# Side-chain swaps in a nanobody against a YolD-like protein

The target was a YolD-like family protein from Oceanobacillus, possibly a single domain of it. The site lay mostly on beta strands, with contributions from loops and a helix.

Target sequence: MNDRGSIKWTAMMLPEHVEYLRKKKKESQKISKPVIDAQQLDYMEQQLQFATINNSSITITYYDDGEMQTTTCQASNIKVTKKHLQLNMDNDTLEFPLNNLLNIESE

Starting nanobody: QVQLVESGGGLVQAGGSLRLSCAASGFPVSDYSMAWFRRAPGKEREFVAAIGLSGDSQYYTDSVKGRFTISRDHAKNTVSLQMNSLRPEDTAVYYCARARHIVRFNREDSFDYWGQGTRVTVSA

The two are predicted to dock like this:
Amino acid sequence: MNDRGSIKWTAMMLPEHVEYLRKKKKESQKISKPVIDAQQLDYMEQQLQFATINNSSITITYYDDGEMQTTTCQASNIKVTKKHLQLNMDNDTLEFPLNNLLNIESE
Amino acid sequence: QVQLVESGGGLVQAGGSLRLSCAASGFPVSDYSMAWFRRAPGKEREFVAAIGLSGDSQYYTDSVKGRFTISRDHAKNTVSLQMNSLRPEDTAVYYCARARHIVRFNREDSFDYWGQGTRVTVSA
Repeated sequence: MNDRGSIKWTAMMLPEHVEYLRKKKKESQKISKPVIDAQQLDYMEQQLQFATINNSSITITYYDDGEMQTTTCQASNIKVTKKHLQLNMDNDTLEFPLNNLLNIESE
Repeated sequence: QVQLVESGGGLVQAGGSLRLSCAASGFPVSDYSMAWFRRAPGKEREFVAAIGLSGDSQYYTDSVKGRFTISRDHAKNTVSLQMNSLRPEDTAVYYCARARHIVRFNREDSFDYWGQGTRVTVSA
């Protein structure tokens, strides 16, 4: 493998090559969806109940297309239905399946 | 093949009403959150309204709350936007969109399929 000539080439990449490399890097960083067991589900429910009683912030971790995403909101802004979680923020609403929920942590 | 086709646009006087319809094919509208966005002349596309999966929850941008109503018809496989008390600033091309399973309703990148749009013009 020869690094000397290739370095000069990467500084002058065409736009379509840049987009291809961004896509390849993103795909290589994807992880499998974590499995959530019954103990973790109980913990998350307890954290949500605690935060609701105390009117406190929670941090939510969810799985999105190979990545873990994290957001913080007030417990009062969360609606949990049979299949989905909704977070209602000032200018935004996030909705995702409960199967994508990984963690709820009260602050 | 997923397709979204908007209809119902037109010219209307301020204070009037229009009902937009979005016919979906290739998927049942009951399985996806759906939204309406609009693009006013010279502006970026902005969120208007969405209907979610959790009990058909409805979400609206502040400027249309109380005036617009989004609804879903499972039998016809359509999503509609009832627009009342229209104002000149509601003039835009209106687009129907289907959400990804993880959706932030005011973000265009949460939506993977879009219609071609229907023009709404509100005259003073």

Numbering ran sequentially along each chain, without an antibody scheme. The binder's CDR3 loop lay alongside the target strand spanning Asp92 to Pro97, CDR2 met target His84 and Gln86, and Ser33 of CDR1 hydrogen-bonded to target Glu95. However believable they seem, the structures and binding effects here were computed, not measured.

Every swap was made in the binder, and each mutant was built from and compared with the working design, the best one so far.

## 1. Valine 103 to tyrosine

Binder Val103, in CDR3, rested against target Glu95, their backbones joined by a hydrogen bond. The swap was predicted to weaken binding and was dropped. The mutant could not be placed reliably on the target; perhaps this strand-like pairing preferred a compact, beta-branched side chain.

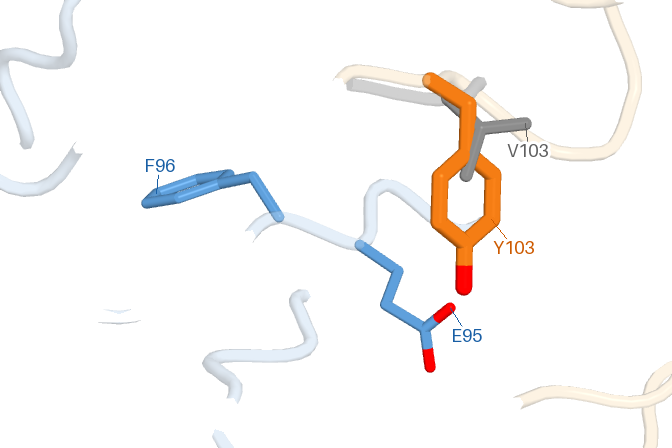
Valine 103 (gray) to tyrosine (orange), overlaid on the earlier pose, with target Glu95 and Phe96 in blue. Here and below, any dashes link polar atoms that lie close in one sampled model; some don't hold up in repeat predictions, and the text doesn't count them.

## 2. Tyrosine 59 to phenylalanine and valine 103 to leucine

Binder Tyr59, in CDR2, hydrogen-bonded to target Gln86 and touched Thr93, while binder Val103 paired with target Glu95. Predicted binding weakened sharply, so neither swap stayed. No dependable pose emerged. Losing the tyrosine hydroxyl, valine's shape, or both could have been responsible.

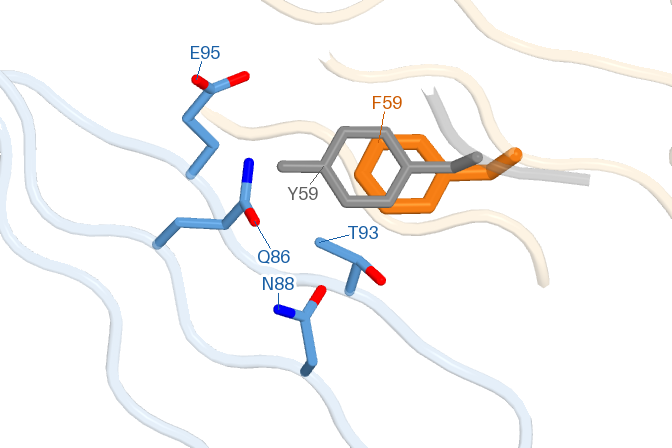
Tyrosine 59 to phenylalanine, with target Gln86, Asn88, Thr93 and Glu95.

## 3. Leucine 53 to valine and phenylalanine 105 to leucine

Binder Leu53 touched target His84 and hydrogen-bonded through its backbone to Glu95. Binder Phe105 lay against target Thr93 and Glu95, pairing backbones with Thr93. Together the swaps were predicted to weaken binding greatly and were discarded. The pose was uncertain, though either smaller side chain might have cost packing.

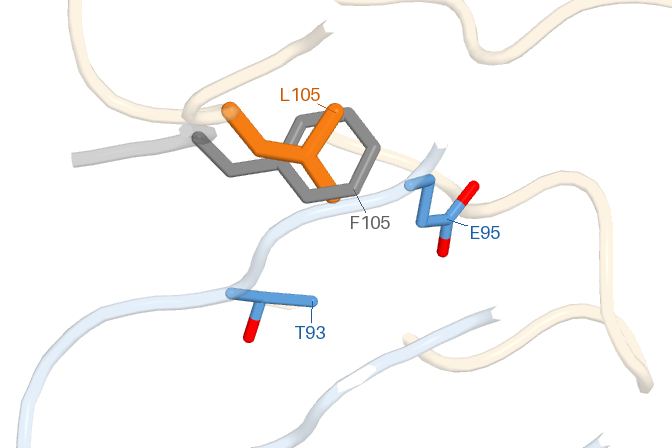
Phenylalanine 105 to leucine, beside target Thr93 and Glu95.

## 4. Asparagine 106 to lysine

Binder Asn106, in CDR3, hydrogen-bonded to the backbone of target Asn91. Lysine was predicted to strengthen binding and entered the working design.

It kept that bond, packed against target Asn91 and Asp92, and bonded through its backbone to Asp92. Nearby, binder Arg104 reached target Met89, and binder Phe105 gained a backbone hydrogen bond to target Asp92. A long, positive side chain probably suited this acidic spot.

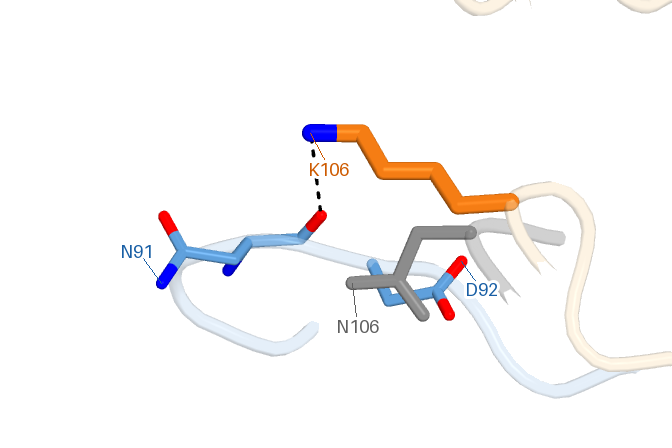
Asparagine 106 to lysine, with target Asn91 and Asp92.

## 5. Glycine 52 to tyrosine

Binder Gly52, in CDR2, only grazed target Glu95. This mutant was predicted to bind far more weakly, so glycine remained. Its placement was unresolved, but a bulky side chain may have crowded the neighbouring CDR2 contacts.

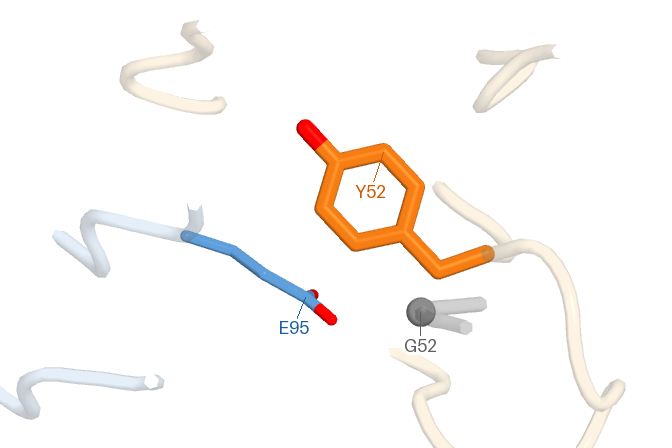
Glycine 52 to tyrosine, near target Glu95.

## 6. Phenylalanine 105 to leucine

Binder Phe105 leaned on target Thr93 and Glu95, its backbone bonding to Asp92 and Thr93. Leucine alone was predicted to weaken binding severely and was rejected. There was no trustworthy pose. Hydrophobicity apparently could not replace the broad, flat ring, which might suffice to explain mutant 3.

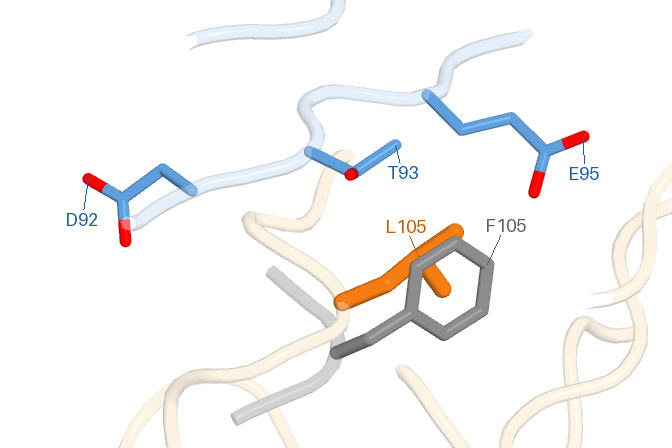
Phenylalanine 105 to leucine, with target Asp92, Thr93 and Glu95.

## 7. Valine 103 to glutamate

Binder Val103 still sat against target Glu95, backbone to backbone. Predicted binding became much weaker, and valine stayed. Although the geometry was uncertain, losing the compact, strand-favoring shape again offered an explanation, possibly compounded by repulsion from target Glu95.

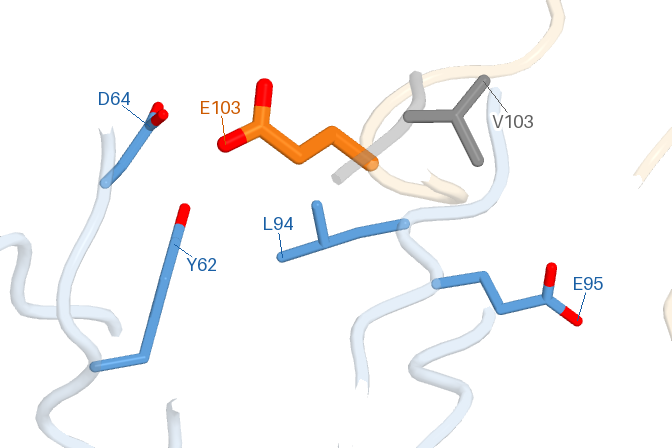
Valine 103 to glutamate, overlaid on the earlier pose, with target Tyr62, Asp64, Leu94 and Glu95.

## 8. Glycine 52 to arginine and histidine 101 to leucine

Binder Gly52 brushed target Glu95, and binder His101, in CDR3, rested on target Pro97. The pair was predicted to weaken binding greatly and was set aside.

Binder Arg52 hydrogen-bonded to target Thr93, which lost its packing with binder Tyr59, while binder Leu101 still met target Pro97. Crowding at position 52 seemed plausible, although the swaps were not separated.

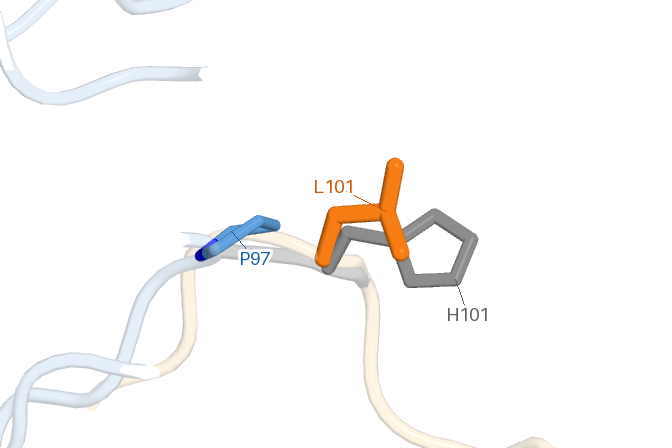
Histidine 101 to leucine, beside target Pro97.

## 9. Arginine 104 to valine

Binder Arg104, in CDR3, lay against target Met89 and Leu94. A large weakening of binding was predicted, so arginine was retained. The mutant found no reliable placement; valine was probably too short to span those hydrophobic residues.

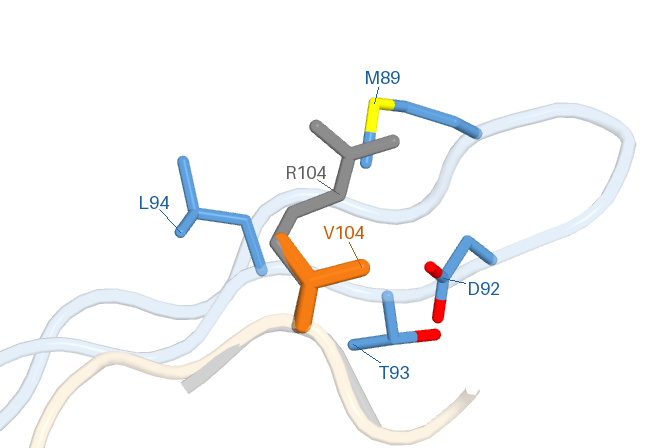
Arginine 104 to valine, overlaid on the earlier pose, with target Met89, Asp92, Thr93 and Leu94.

## 10. Valine 103 to lysine and phenylalanine 105 to leucine

Binder Val103 and Phe105 paired backbones with target Glu95 and Thr93, respectively, and packed against that strand. The swaps were predicted to weaken binding drastically, and neither was kept. The complex was poorly defined. Since leucine alone had already been costly, lysine's share remained unknown.

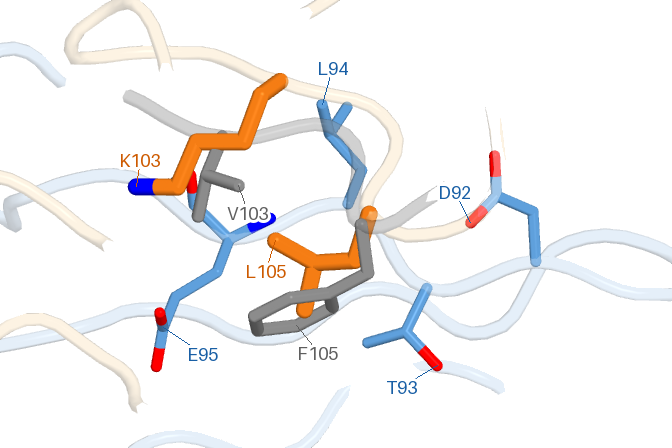
Valine 103 to lysine and phenylalanine 105 to leucine, along target Asp92 through Glu95.

## 11. Histidine 101 to glutamate and lysine 106 to arginine

Binder His101 touched target Pro97, while binder Lys106 packed and hydrogen-bonded with target Asn91 and Asp92. Predicted binding strengthened, and both swaps were carried forward.

Binder Glu101 stayed on target Pro97, and binder Arg106 kept both hydrogen bonds and the packing against target Asp92. Binder Ser54 gained a hydrogen bond to target Glu95, and binder Arg100 recovered its starting salt bridge with target Asp64. The loops may have settled more favorably, but neither swap could claim the credit alone.

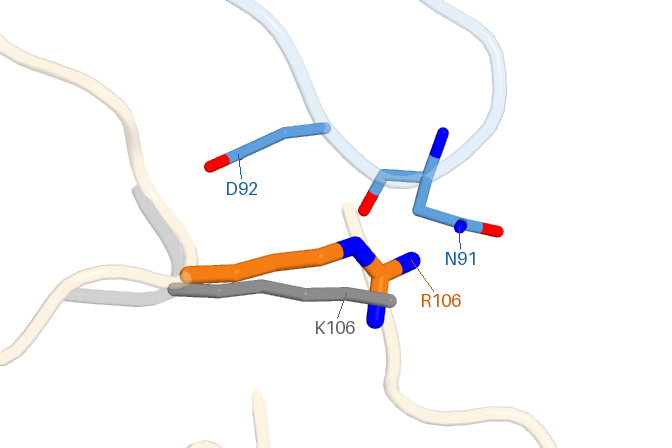
Lysine 106 to arginine, with target Asn91 and Asp92.

## 12. Arginine 106 to tyrosine

Binder Arg106 hydrogen-bonded to target Asn91 and Asp92 and leaned on the latter. Tyrosine was predicted to weaken binding sharply and was dropped.

It touched both residues but made neither bond. Binder Arg104 also lost target Met89, and binder Phe105 lost its bond to target Asp92. Packing alone seemed a poor substitute for this polar network.

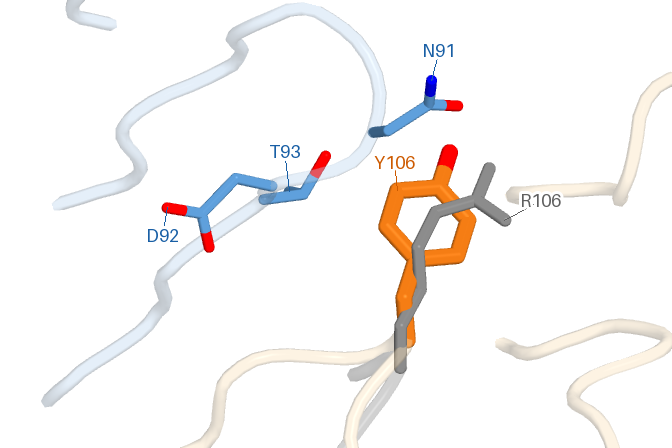
Arginine 106 to tyrosine, near target Asn91, Asp92 and Thr93.

## 13. Isoleucine 102 to valine

Binder Ile102, in CDR3, nestled against target Asp64, Phe96 and Asn100. The swap was predicted to strengthen binding, and this mutant became the working design.

Valine contacted target Tyr62, Asp64 and Phe96, while binder Glu101 gained a salt bridge with target Lys33. Trimming one carbon may have let the loop seat more comfortably.

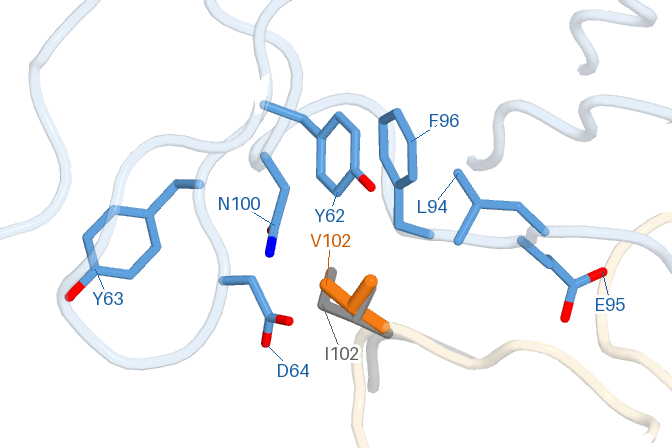
Isoleucine 102 to valine, among target residues including Tyr62, Asp64, Phe96 and Asn100.

## 14. Arginine 104 to glycine

Binder Arg104 still spanned target Met89 and Leu94. With glycine, predicted binding weakened greatly, so arginine stayed. Glycine merely skimmed target Asp92, Thr93 and Leu94, and binder Ser57 lost its bond to target Gln86. As with valine, insufficient reach was a likely cause.

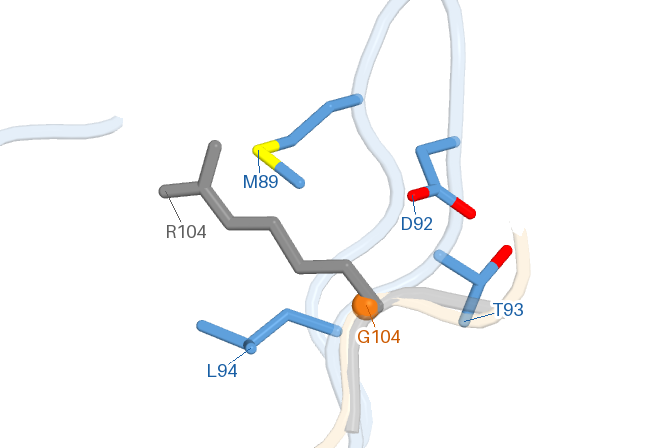
Arginine 104 to glycine, with target Met89, Asp92, Thr93 and Leu94.

## 15. Serine 57 to threonine

Binder Ser57, in CDR2, hydrogen-bonded to target Gln86. The swap was predicted to leave binding essentially unchanged and was not adopted. Threonine made the same bond, suggesting that its extra methyl group mattered little.

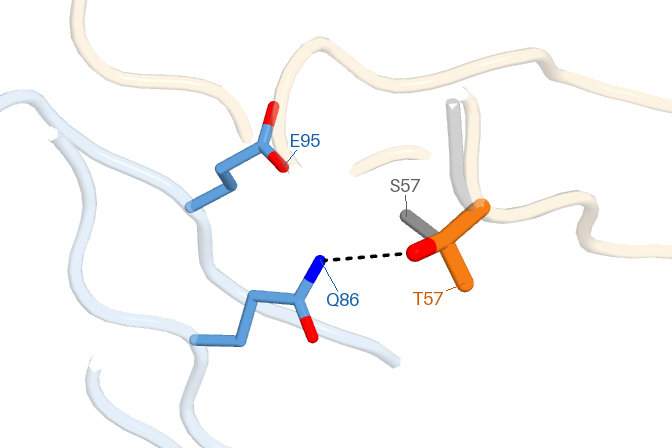
Serine 57 to threonine, beside target Gln86 and Glu95.

## 16. Serine 54 to asparagine

Binder Ser54, in CDR2, touched target Gln86 and hydrogen-bonded to Glu95 through both backbone and side chain. Predicted binding held about steady, and serine remained. Asparagine lost the side-chain bond to target Glu95 but packed and bonded with target Thr81, apparently an even trade.

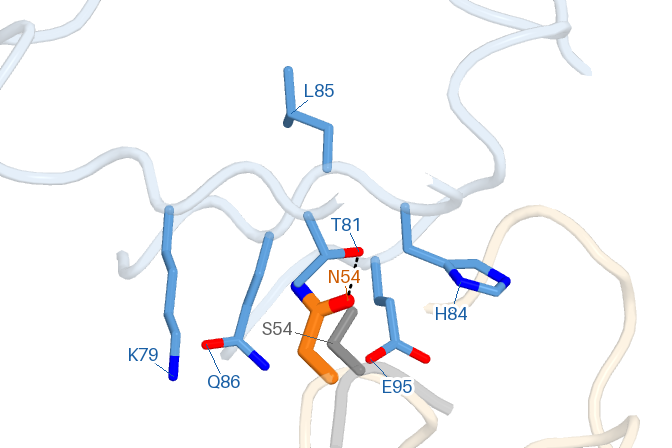
Serine 54 to asparagine, among target residues including Thr81, Gln86 and Glu95.

## 17. Phenylalanine 105 to serine

Binder Phe105 covered target Thr93 and Glu95, with backbone bonds to Asp92 and Thr93. Serine was predicted to weaken binding severely and was discarded.

It kept the pairing with target Thr93 and hydrogen-bonded to Asp92, but the ring's packing vanished. Binder Ser33 lost its bond to target Glu95, and binder Arg106 released target Asp92. New packing by binder Leu53 against target Glu95 and Phe96 apparently could not compensate.

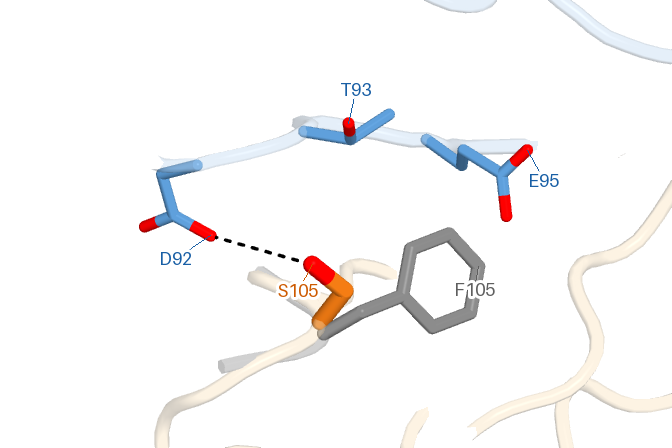
Phenylalanine 105 to serine, with target Asp92, Thr93 and Glu95.

## 18. Phenylalanine 105 to lysine and arginine 106 to glutamate

Between them, binder Phe105 and Arg106 contacted target Asn91, Asp92, Thr93 and Glu95. Far weaker binding was predicted, and the working design stood. No credible pose resulted. Both losing the ring and placing an acid near target Asp92 could have contributed.

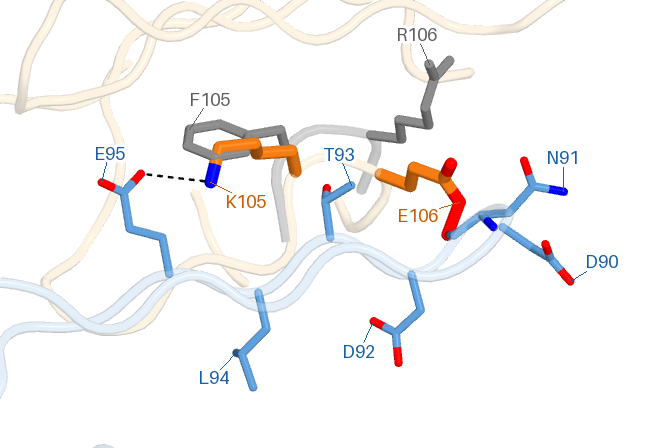
Phenylalanine 105 to lysine and arginine 106 to glutamate, along target Asp90 through Glu95.

## 19. Arginine 107 to lysine

Binder Arg107, in CDR3, made only glancing contact with target Asp92. Predicted binding hardly moved, so arginine was kept. Lysine was just as peripheral, which probably explained why either positive side chain served.

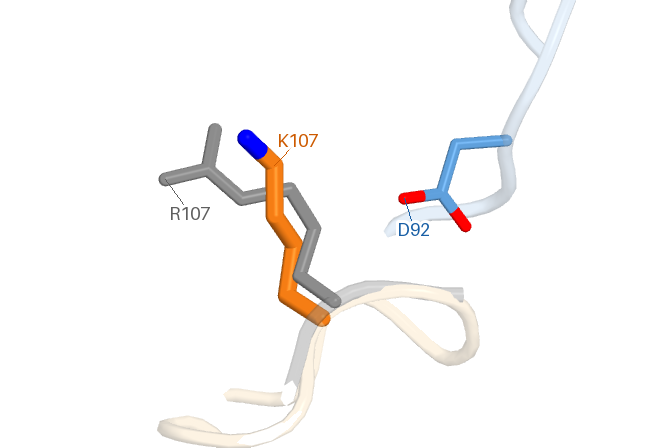
Arginine 107 to lysine, near target Asp92.

## The resulting design and what the target wanted

The best design was mutant 13, predicted to bind far more strongly than the start, with a confidently modelled interface. Overall it carried histidine 101 to glutamate, isoleucine 102 to valine and asparagine 106 to arginine.

Final nanobody: QVQLVESGGGLVQAGGSLRLSCAASGFPVSDYSMAWFRRAPGKEREFVAAIGLSGDSQYYTDSVKGRFTISRDHAKNTVSLQMNSLRPEDTAVYYCARAREVVRFRREDSFDYWGQGTRVTVSA

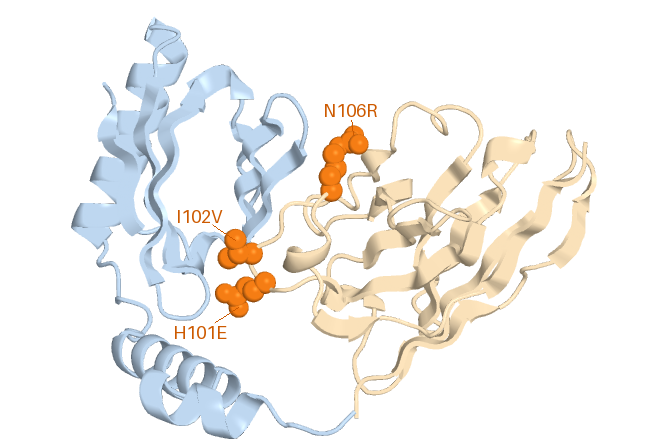
The final complex, with the target pale blue, the binder pale orange and side chains differing from the start as orange spheres.

The predictions favored a CDR3 that paired backbones with target Thr93 and Glu95. On the binder, that meant compact, beta-branched valine at 103, arginine's long reach at 104 and phenylalanine's ring at 105. At 106 they favored a long, positive side chain hydrogen-bonding to the backbone of target Asn91. Valine was preferred to isoleucine at binder 102, beside target Tyr62 and Phe96. Flanking salt bridges joined binder Arg100 to target Asp64 and binder Glu101 to target Lys33, though neither was tested alone.

In CDR2, the predictions tolerated similar polar side chains at 54 and 57, near target Gln86, and favored keeping glycine at 52. They argued against bulk at binder 52, larger or charged residues at 103, shortening 104, removing the ring at 105 and putting tyrosine at 106.